User: The target is a C-type lysozyme inhibitor domain-containing protein from Pseudomonadota, possibly just one domain of it: MDWGGRWLGPEGTYLEVSGGPGTYSITVRNLDGPRSFDAKAGSGTLVFVRDGTVETIRRGNGTDTGMKWLADKRDCLIVKAGEGYCRG

The starting design is a 70-residue minibinder: SNREEKMAEAMEIAKIIAPILEEIYEEILEEIVEEHGLNEEETEEVRKKLQKPLDDELIDIGAELMDLAN

Modelled complex:
């Protein structure tokens, strides 16, 4: 699974994946600024912990993000509805 | 999809486990504080150092649950 690199959200937000295979580092930049997390791959997802909550990242398309700015994108990472990052 | 449902179930289990593990780590911290007579600043320093192993365990558990759901 090719997770690596920077995935773009709206308004300058991004999620960047480095490292691997199996164990990764992710940096999420949102309106509160960049934050970094350790992550581990599990069956087509990346797992990390944010603010005491276990989060996952999966591949999908722009409509899976629930974000109109990304709706026409085809290669995306989805954290949850309303939080997605895309390349194409 | 059925895969998305299994992944959601794995995440639900992880969300149940997380607060349990957090409580265990808090009990460990309390024992360290009592045994070593830590002040408030020392306690917060140890709490911060325990956050990484706690997060690492939750990450490992979450990844394992996702693999089992597959």
């Amino acid at each position: 699974m090719d997770w690596g690199g920077r995935w773009l959200g709206p308004e300058g937000t991004y999620l960047e994946v480095s490292g691997g295979p199996g164990t990764y580092s992710i940096t999420v930049r949102n309106l509160d600024g960049p934050r970094s997390f350790d992550a581990k791959a599990g069956s087509g997802t990346l797992v990390f912990v944010r603010d005491g909550t276990v989060e996952t990242i999966r591949r999908g398309n722009g409509t899976d993000t629930g974000m109109k700015w990304l709706a026409d994108k085809r290669d995306c990472l989805i954290v949850k509805a309303g939080e997605g990052y895309c390349r194409g | 999809s059925n895969r998305e449902e299994k992944m959601a179930e794995a995440m639900e289990i992880a969300k149940i486990i997380a607060p349990i593990l957090e409580e265990i780590y808090e009990e460990i911290l309390e024992e360290i504080v009592e045994e070593h007579g830590l002040n408030e600043e020392e306690t917060e320093e140890v709490r911060k150092k325990l956050q990484k192993p706690l997060d690492d365990e939750l990450i490992d558990i979450g990844a394992e649950l996702m693999d089992l759901a597959n």

Where does it sit?

Advisor: Its two helices lie against target strands running through Asp38 to Thr56, with loop residues Ser43 and Gly52 nearby. From the first helix, Met11 and Ala14 meet target Val54. From the second, Leu58 covers target Val49 and Val54, Ile59 rests against target Asp38, Lys40 and Phe48, and Asp60 forms a salt bridge with that lysine. All structures and binding effects here are computed, with none tested by experiment.

User: The first round changes the binder's glutamate 4 to aspartate, leucine 58 to isoleucine and glycine 62 to phenylalanine. What happens?

Advisor: This is predicted to be very damaging, and no reliable pose emerges. Binder Glu4 has no stable contact to lose, but Gly62 grazes target Val47, so a bulky ring may not fit there. Isoleucine, branched near the backbone, might also pack differently against the target valines. The starting design remains the parent, the best design so far, on which each round builds.

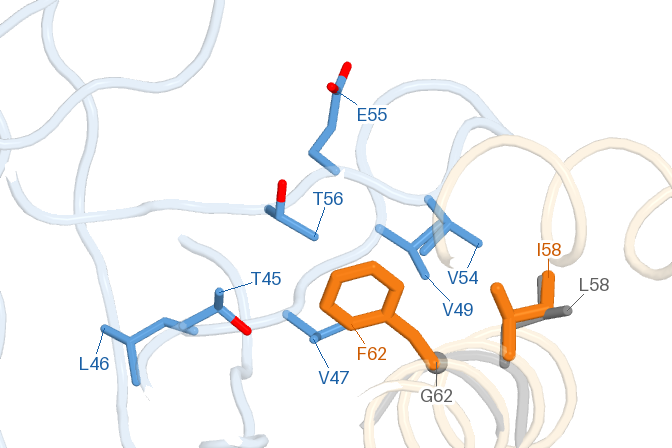
Leucine 58 to isoleucine and glycine 62 to phenylalanine, overlaid on the parent's pose near target Val47, Val49 and Val54, with old side chains gray, new ones orange and target residues blue. Dashes in these pictures mark polar contacts in a single prediction; a bond that most other predictions lack is treated as absent in the text.

User: What about lysine 52 to aspartate with methionine 66 to aspartate?

Advisor: Binding is predicted to weaken sharply. The variant cannot be placed with confidence, but in the parent Lys52 pairs with target Asp38, and Met66 lies on target Gly42 and Thr45. The substitutions plausibly turn attraction into repulsion and put a charge where a nonpolar chain packs.

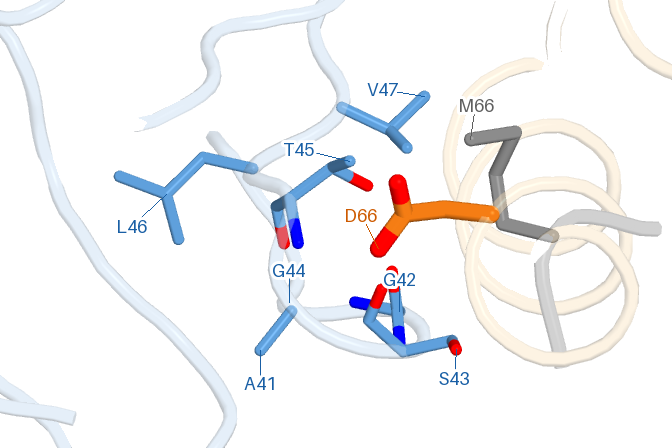
Methionine 66 to aspartate, overlaid on the parent's pose near target Gly42 and Thr45.

User: And methionine 11 to serine with alanine 63 to leucine?

Advisor: The pair is predicted to be tolerated, with no clear gain, so the parent stays. Binder Ser11 trades packing on target Val54 and Thr56 for a hydrogen bond to that threonine. Binder Leu63 reaches beyond target Lys40 to Ala41, Gly42 and Val47, while binder Arg3 loses its hydrogen bonds to target Ser43. Gains and losses may cancel.

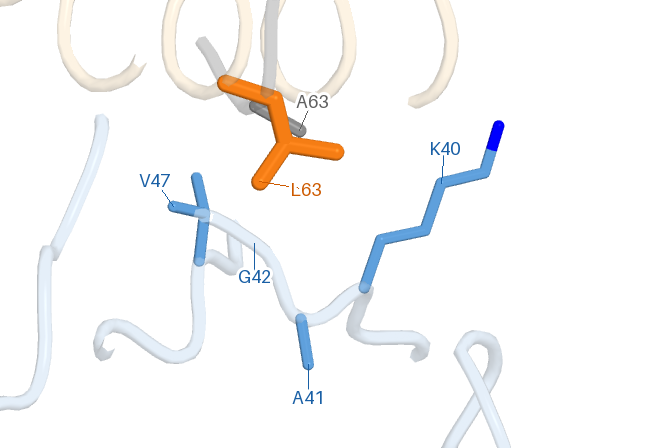
Alanine 63 to leucine, beside target Lys40, Ala41, Gly42 and Val47.

User: How do arginine 3 to glutamine, isoleucine 59 to aspartate and methionine 66 to glutamine fare?

Advisor: They are expected to hurt, and the pose is uncertain. Binder Asp59 would replace a central hydrophobic side chain with an acid beside target Asp38. However, the binder's Arg3 hydrogen bonds and Met66 packing are also at stake, so the cause may be shared.

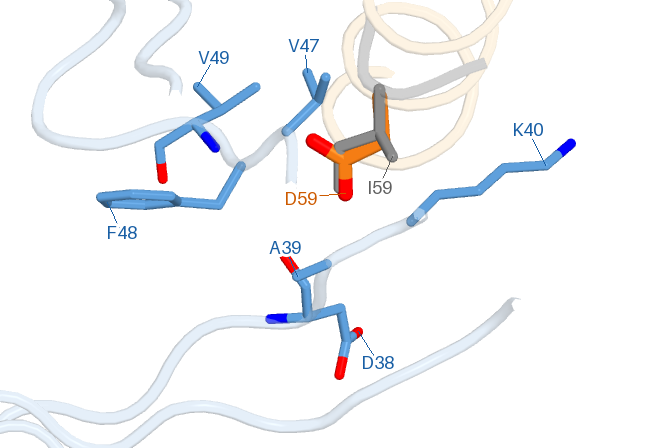
Isoleucine 59 to aspartate, overlaid on the parent's pose near target Asp38, Lys40 and Phe48.

User: What comes of lysine 15 to glutamine and asparagine 70 to glutamine?

Advisor: Together they are predicted to strengthen binding, and this becomes the parent. In the first helix, Lys15 has no lasting partner, whereas Gln15 hydrogen-bonds to the backbone of target Gly52 and Val54 and leans on Thr53. At the binder's end, Gln70 only brushes target Ser43, losing asparagine's hydrogen bond. The gain plausibly comes from Gln15, whose amide suits exposed backbone, though neither substitution is isolated.

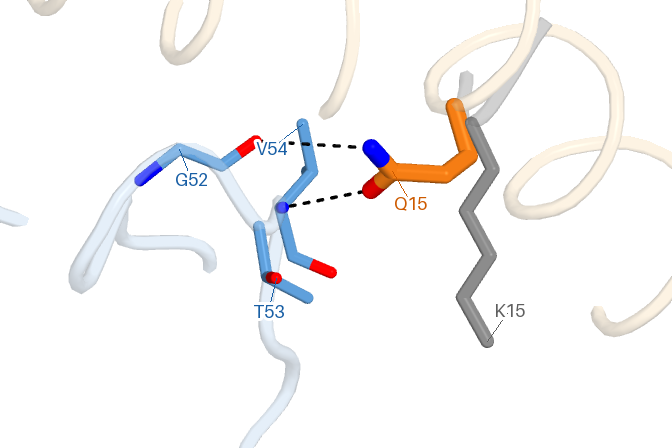
Lysine 15 to glutamine, beside target Gly52, Thr53 and Val54.

User: Next, arginine 3 to methionine and glutamate 22 to tyrosine?

Advisor: This round is predicted to weaken binding. Binder Tyr22 settles against target Gly52, which glutamate hardly reaches, but Met3 loses arginine's hydrogen bonds to target Ser43. The added packing may not repay that loss.

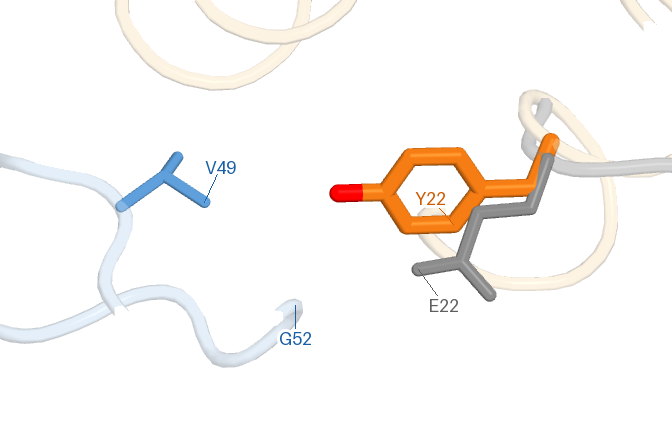
Glutamate 22 to tyrosine, beside target Val49 and Gly52.

User: What about lysine 52 to arginine with aspartate 67 to glutamine?

Advisor: These are expected to hurt badly, leaving no dependable pose. In the parent, Lys52 pairs with target Asp38, and Asp67 hydrogen-bonds to the backbone of target Ser43. Both replacements could in principle make similar bonds, so reach and geometry may matter, as may the lost negative charge.

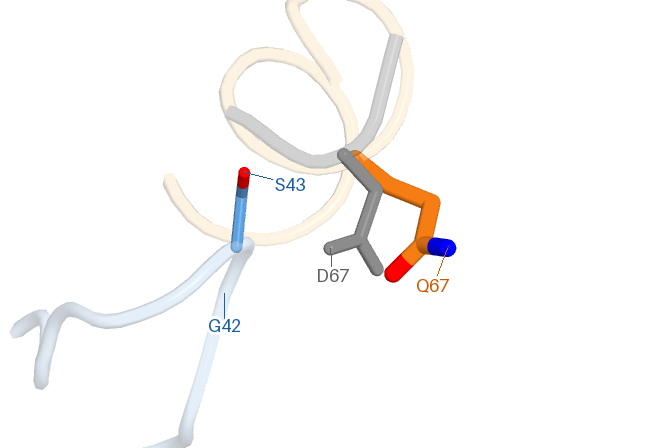
Aspartate 67 to glutamine, overlaid on the parent's pose near target Gly42 and Ser43.

User: And glutamate 22 to glutamine, leucine 58 to tyrosine and alanine 63 to aspartate?

Advisor: The combination is predicted to be highly damaging, with its placement unresolved. Binder Glu22 has little contact to lose, but Leu58 rests on target Val49, and Ala63 on target Lys40. A large polar ring and a carboxylate may fit these close contacts poorly.

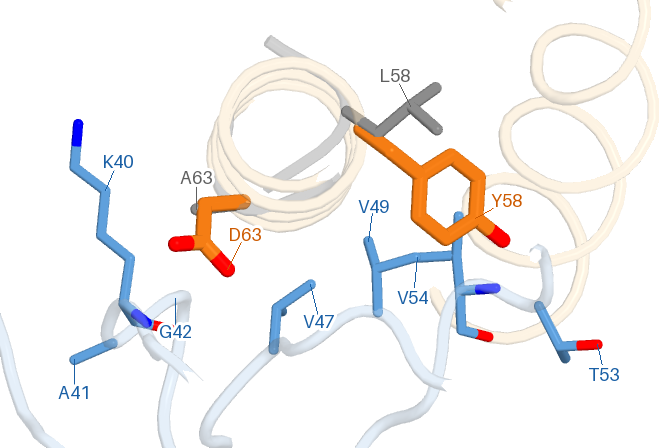
Leucine 58 to tyrosine and alanine 63 to aspartate, overlaid on the parent's pose near target Lys40 and Val49.

User: How about glutamate 22 to leucine, aspartate 56 to glutamate and isoleucine 59 to leucine?

Advisor: Much weaker binding is predicted. Binder Glu56 keeps a negative charge that sits near target Asp38 in the parent, and Leu59 reshapes a central packing side chain. Without a trustworthy pose, the cause stays open.

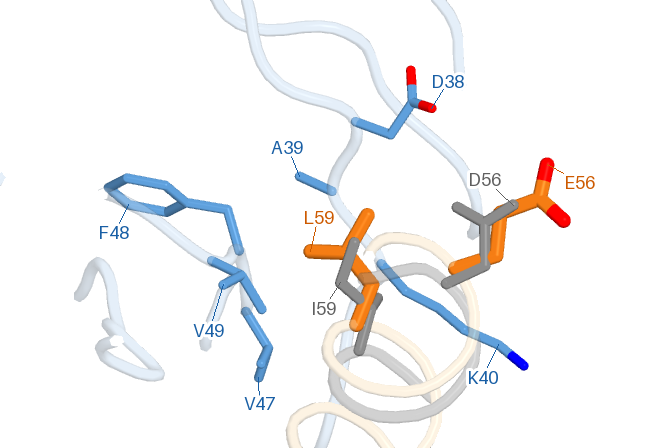
Isoleucine 59 to leucine and aspartate 56 to glutamate, overlaid on the parent's pose near target Asp38, Lys40 and Phe48.

User: What follows from methionine 11 to leucine, glutamate 12 to arginine and aspartate 56 to alanine?

Advisor: This set is predicted to be advantageous, and all three enter the parent. Binder Leu11 keeps methionine's contacts with target Val54 and Thr56 and adds Glu55. Binder Ala56 makes no lasting contact but removes the like charge near target Asp38. Position 12 stays off the target, and binder Met66 loses target Thr45. Better packing and less repulsion are both plausible, but cannot be separated.

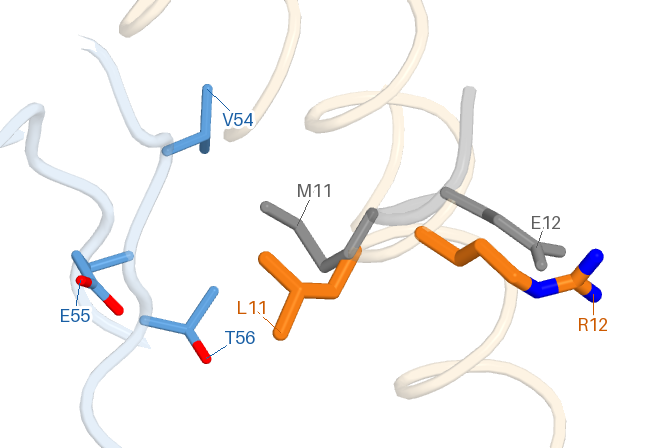
Methionine 11 to leucine and glutamate 12 to arginine, with target Val54, Glu55 and Thr56.

User: Then glutamine 15 to asparagine, alanine 63 to aspartate and glutamine 70 to arginine?

Advisor: They are predicted to weaken binding greatly. Binder Asn15 keeps the backbone bond to target Val54, and Asp63 even gains a salt bridge to target Lys40. But binder Arg70 and Asp67 are detached from target Ser43, and Met66 from target Gly42. A new charge pair apparently cannot make up for loosening that end of the binder.

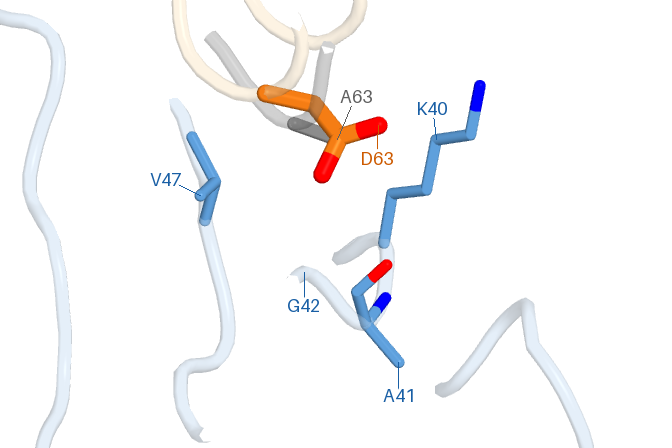
Alanine 63 to aspartate, beside target Lys40 and Gly42.

User: What about isoleucine 16 to arginine with isoleucine 59 to leucine?

Advisor: The pair is expected to hurt. Binder position 16 has no stable contact either way. Leu59 keeps isoleucine's partners and adds target Ala39 and Val47, while binder Leu58 and Met66 also gain packing. These extra contacts do not explain the decline.

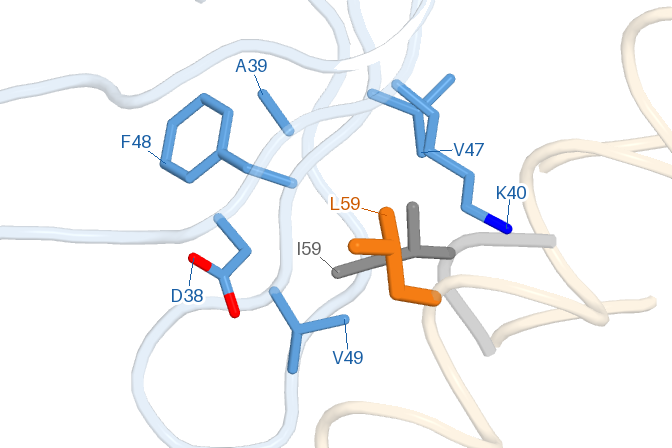
Isoleucine 59 to leucine, among target Asp38, Ala39, Lys40, Val47 and Phe48.

User: And arginine 3 to histidine, leucine 11 to alanine and leucine 58 to phenylalanine?

Advisor: That is predicted to be severely damaging, with no convincing pose. Binder Arg3 only skims target Ser43 in this parent, so the other substitutions are likelier causes. Alanine may leave the target's Val54 to Thr56 stretch uncovered, and phenylalanine may be too bulky over target Val49.

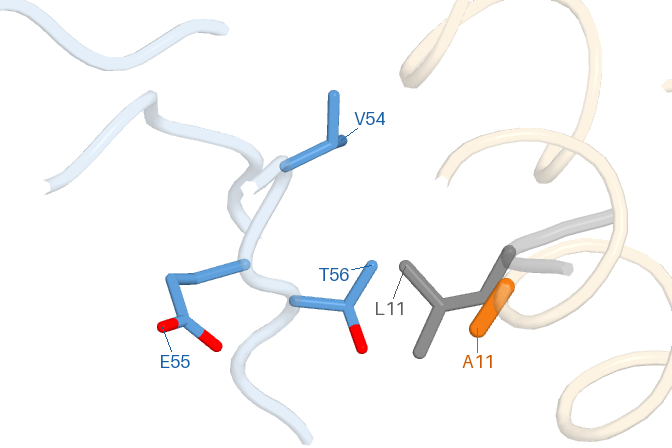
Leucine 11 to alanine, with target Val54, Glu55 and Thr56.

User: How does histidine 36 to phenylalanine do with isoleucine 59 to leucine?

Advisor: Binding is predicted to weaken. Neither residue at binder position 36 engages the target, and Leu59 again adds target Ala39 and Val47. The same decline with a different companion casts suspicion on the leucine.

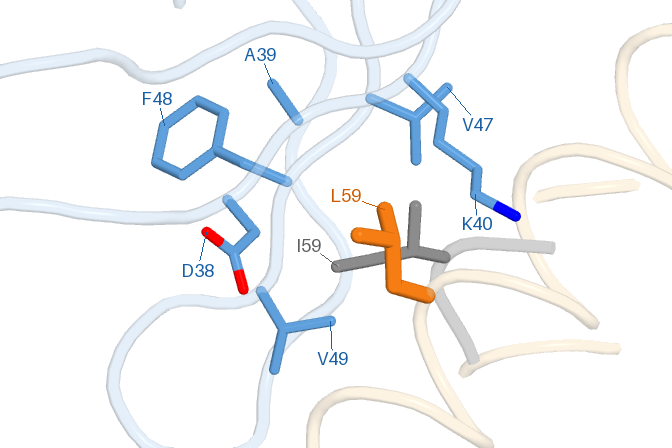
Isoleucine 59 to leucine, beside target Ala39, Lys40 and Val47.

User: What about arginine 3 to phenylalanine, leucine 11 to arginine and aspartate 55 to glutamate?

Advisor: These are predicted to be damaging. Binder Phe3 gains packing on target Thr45 and Arg58. However, binder Arg11 gives up target Val54 and Glu55 while hydrogen-bonding to Thr56, and binder Glu55 nearly loses the contact aspartate makes with target Val49. Covering the two valines may matter more than the new contacts.

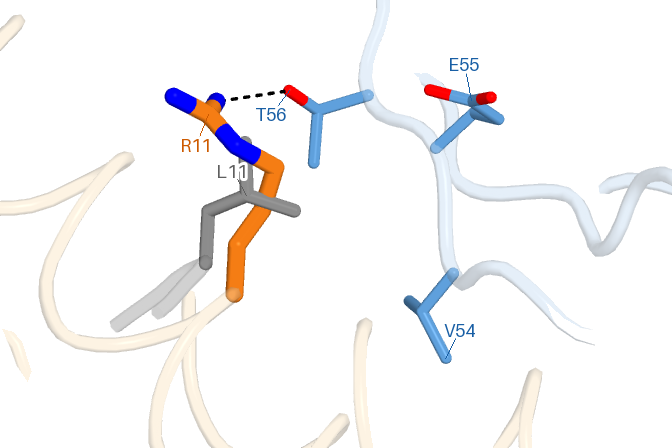
Leucine 11 to arginine, beside target Val54, Glu55 and Thr56.

User: And glutamate 42 to glutamine with isoleucine 59 to leucine?

Advisor: This too is expected to hurt. Binder position 42 has no steady partner before or after, while Leu59 adds target Val47. Leucine now fares worse with three different companions off the interface, suggesting that isoleucine's branching suits this spot, although the contacts do not show why.

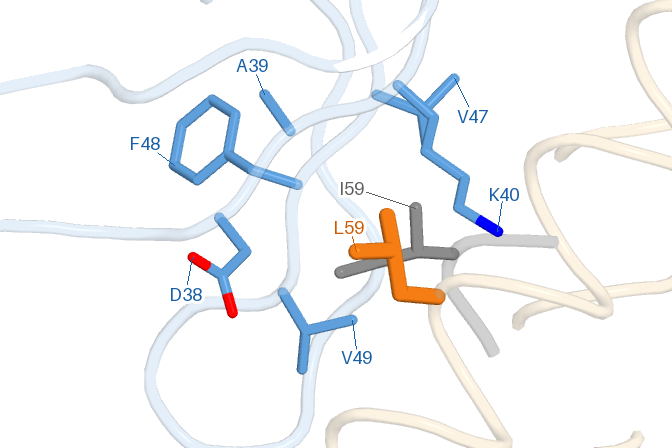
Isoleucine 59 to leucine, beside target Asp38, Lys40, Val47 and Phe48.

User: What happens with leucine 11 to alanine, aspartate 60 to asparagine and methionine 66 to aspartate?

Advisor: Binding is predicted to weaken steeply, and the pose is unreliable. Three of the parent's contacts are at risk: Leu11 on target Val54, the Asp60 salt bridge to target Lys40, and Met66 on target Gly42. Lost bulk, lost charge pairing and a newly buried acid could each contribute.

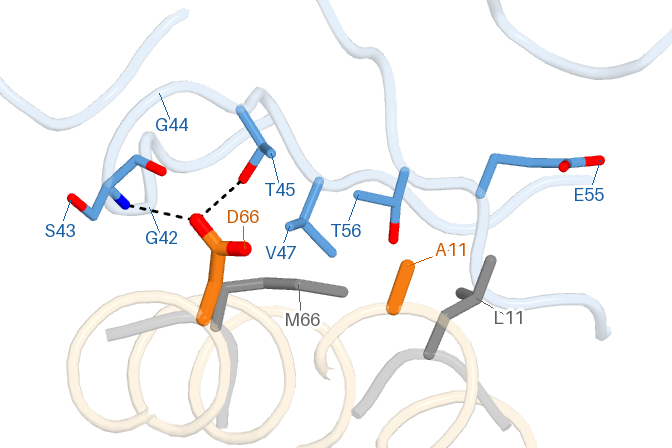
Methionine 66 to aspartate and leucine 11 to alanine, with target Gly42, Val54 and Thr56.

User: How about alanine 14 to valine and glutamine 70 to tyrosine?

Advisor: They are expected to hurt a great deal. Binder Val14 still meets target Val54, while Tyr70 scarcely reaches target Ser43, where this parent's glutamine packs. Valine may crowd a tight spot or suit the helix less well, but the contacts alone do not explain so large a drop.

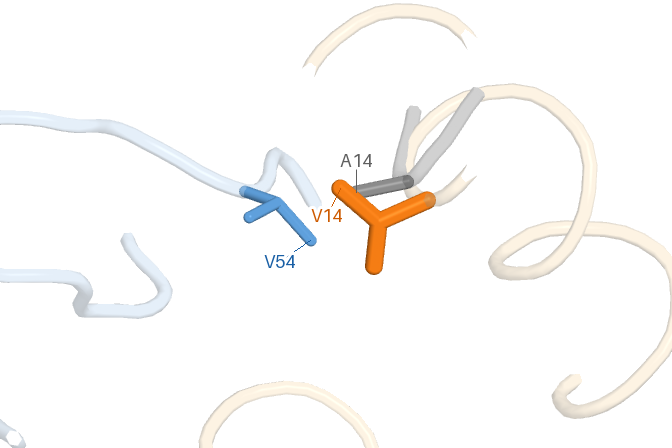
Alanine 14 to valine, beside target Val54.

User: And alanine 14 to isoleucine, aspartate 67 to glutamate and glutamine 70 to glutamate?

Advisor: The set is predicted to be very damaging. Binder Glu67 keeps the backbone bond to target Ser43 and adds packing, and Glu70 gains a hydrogen bond to that serine. Binder Ile14 still touches target Val54, which gains binder Leu58 but loses Leu11. As with valine, a larger, branched side chain at position 14 may disturb how the first helix sits.

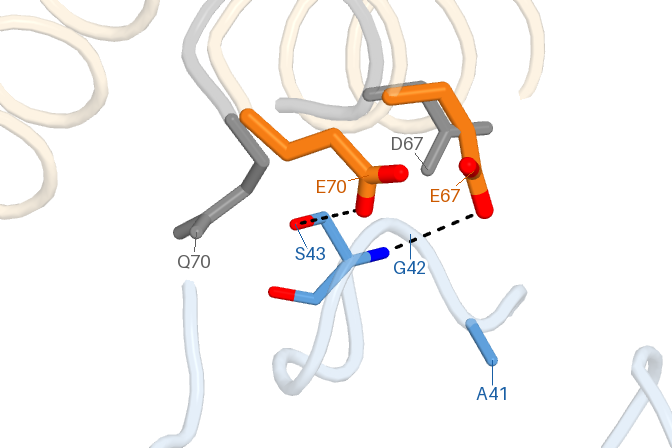
Aspartate 67 to glutamate and glutamine 70 to glutamate, beside target Ala41, Gly42 and Ser43.

User: Which design comes out best?

Advisor: The parent from round ten: SNREEKMAEALRIAQIIAPILEEIYEEILEEIVEEHGLNEEETEEVRKKLQKPLDAELIDIGAELMDLAQ

It carries methionine 11 to leucine, glutamate 12 to arginine, lysine 15 to glutamine, aspartate 56 to alanine and asparagine 70 to glutamine. It is predicted to bind far better than the start, with a confidently modeled interface.

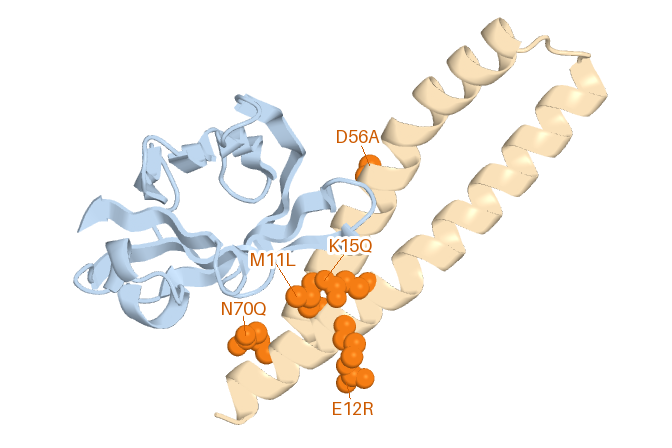
The whole final complex, with the target pale blue, the binder pale orange and side chains that differ from the start as orange spheres.

User: So what does this target want from a binder?

Advisor: The predictions favor closely fitting nonpolar side chains over the strands: binder Leu11 and a small Ala14 on target Val54, Leu58 on target Val49, Ile59 against target Asp38, Lys40 and Phe48, and Met66 on target Gly42. Around them, they favor polar partners: binder Gln15 for the backbone of target Val54, Asp60 for target Lys40, and Asp67 for the backbone of target Ser43. Neutral residues appear preferable at binder positions 56 and 63.

They disfavor designs with acids at binder positions 59, 63 or 66, aromatic rings at 58 or 62, valine or isoleucine at 14, alanine or arginine at 11, leucine at 59, or a replacement for Lys52. Because the substitutions come in groups, each preference is an inference, but fit appears to matter more than added contacts.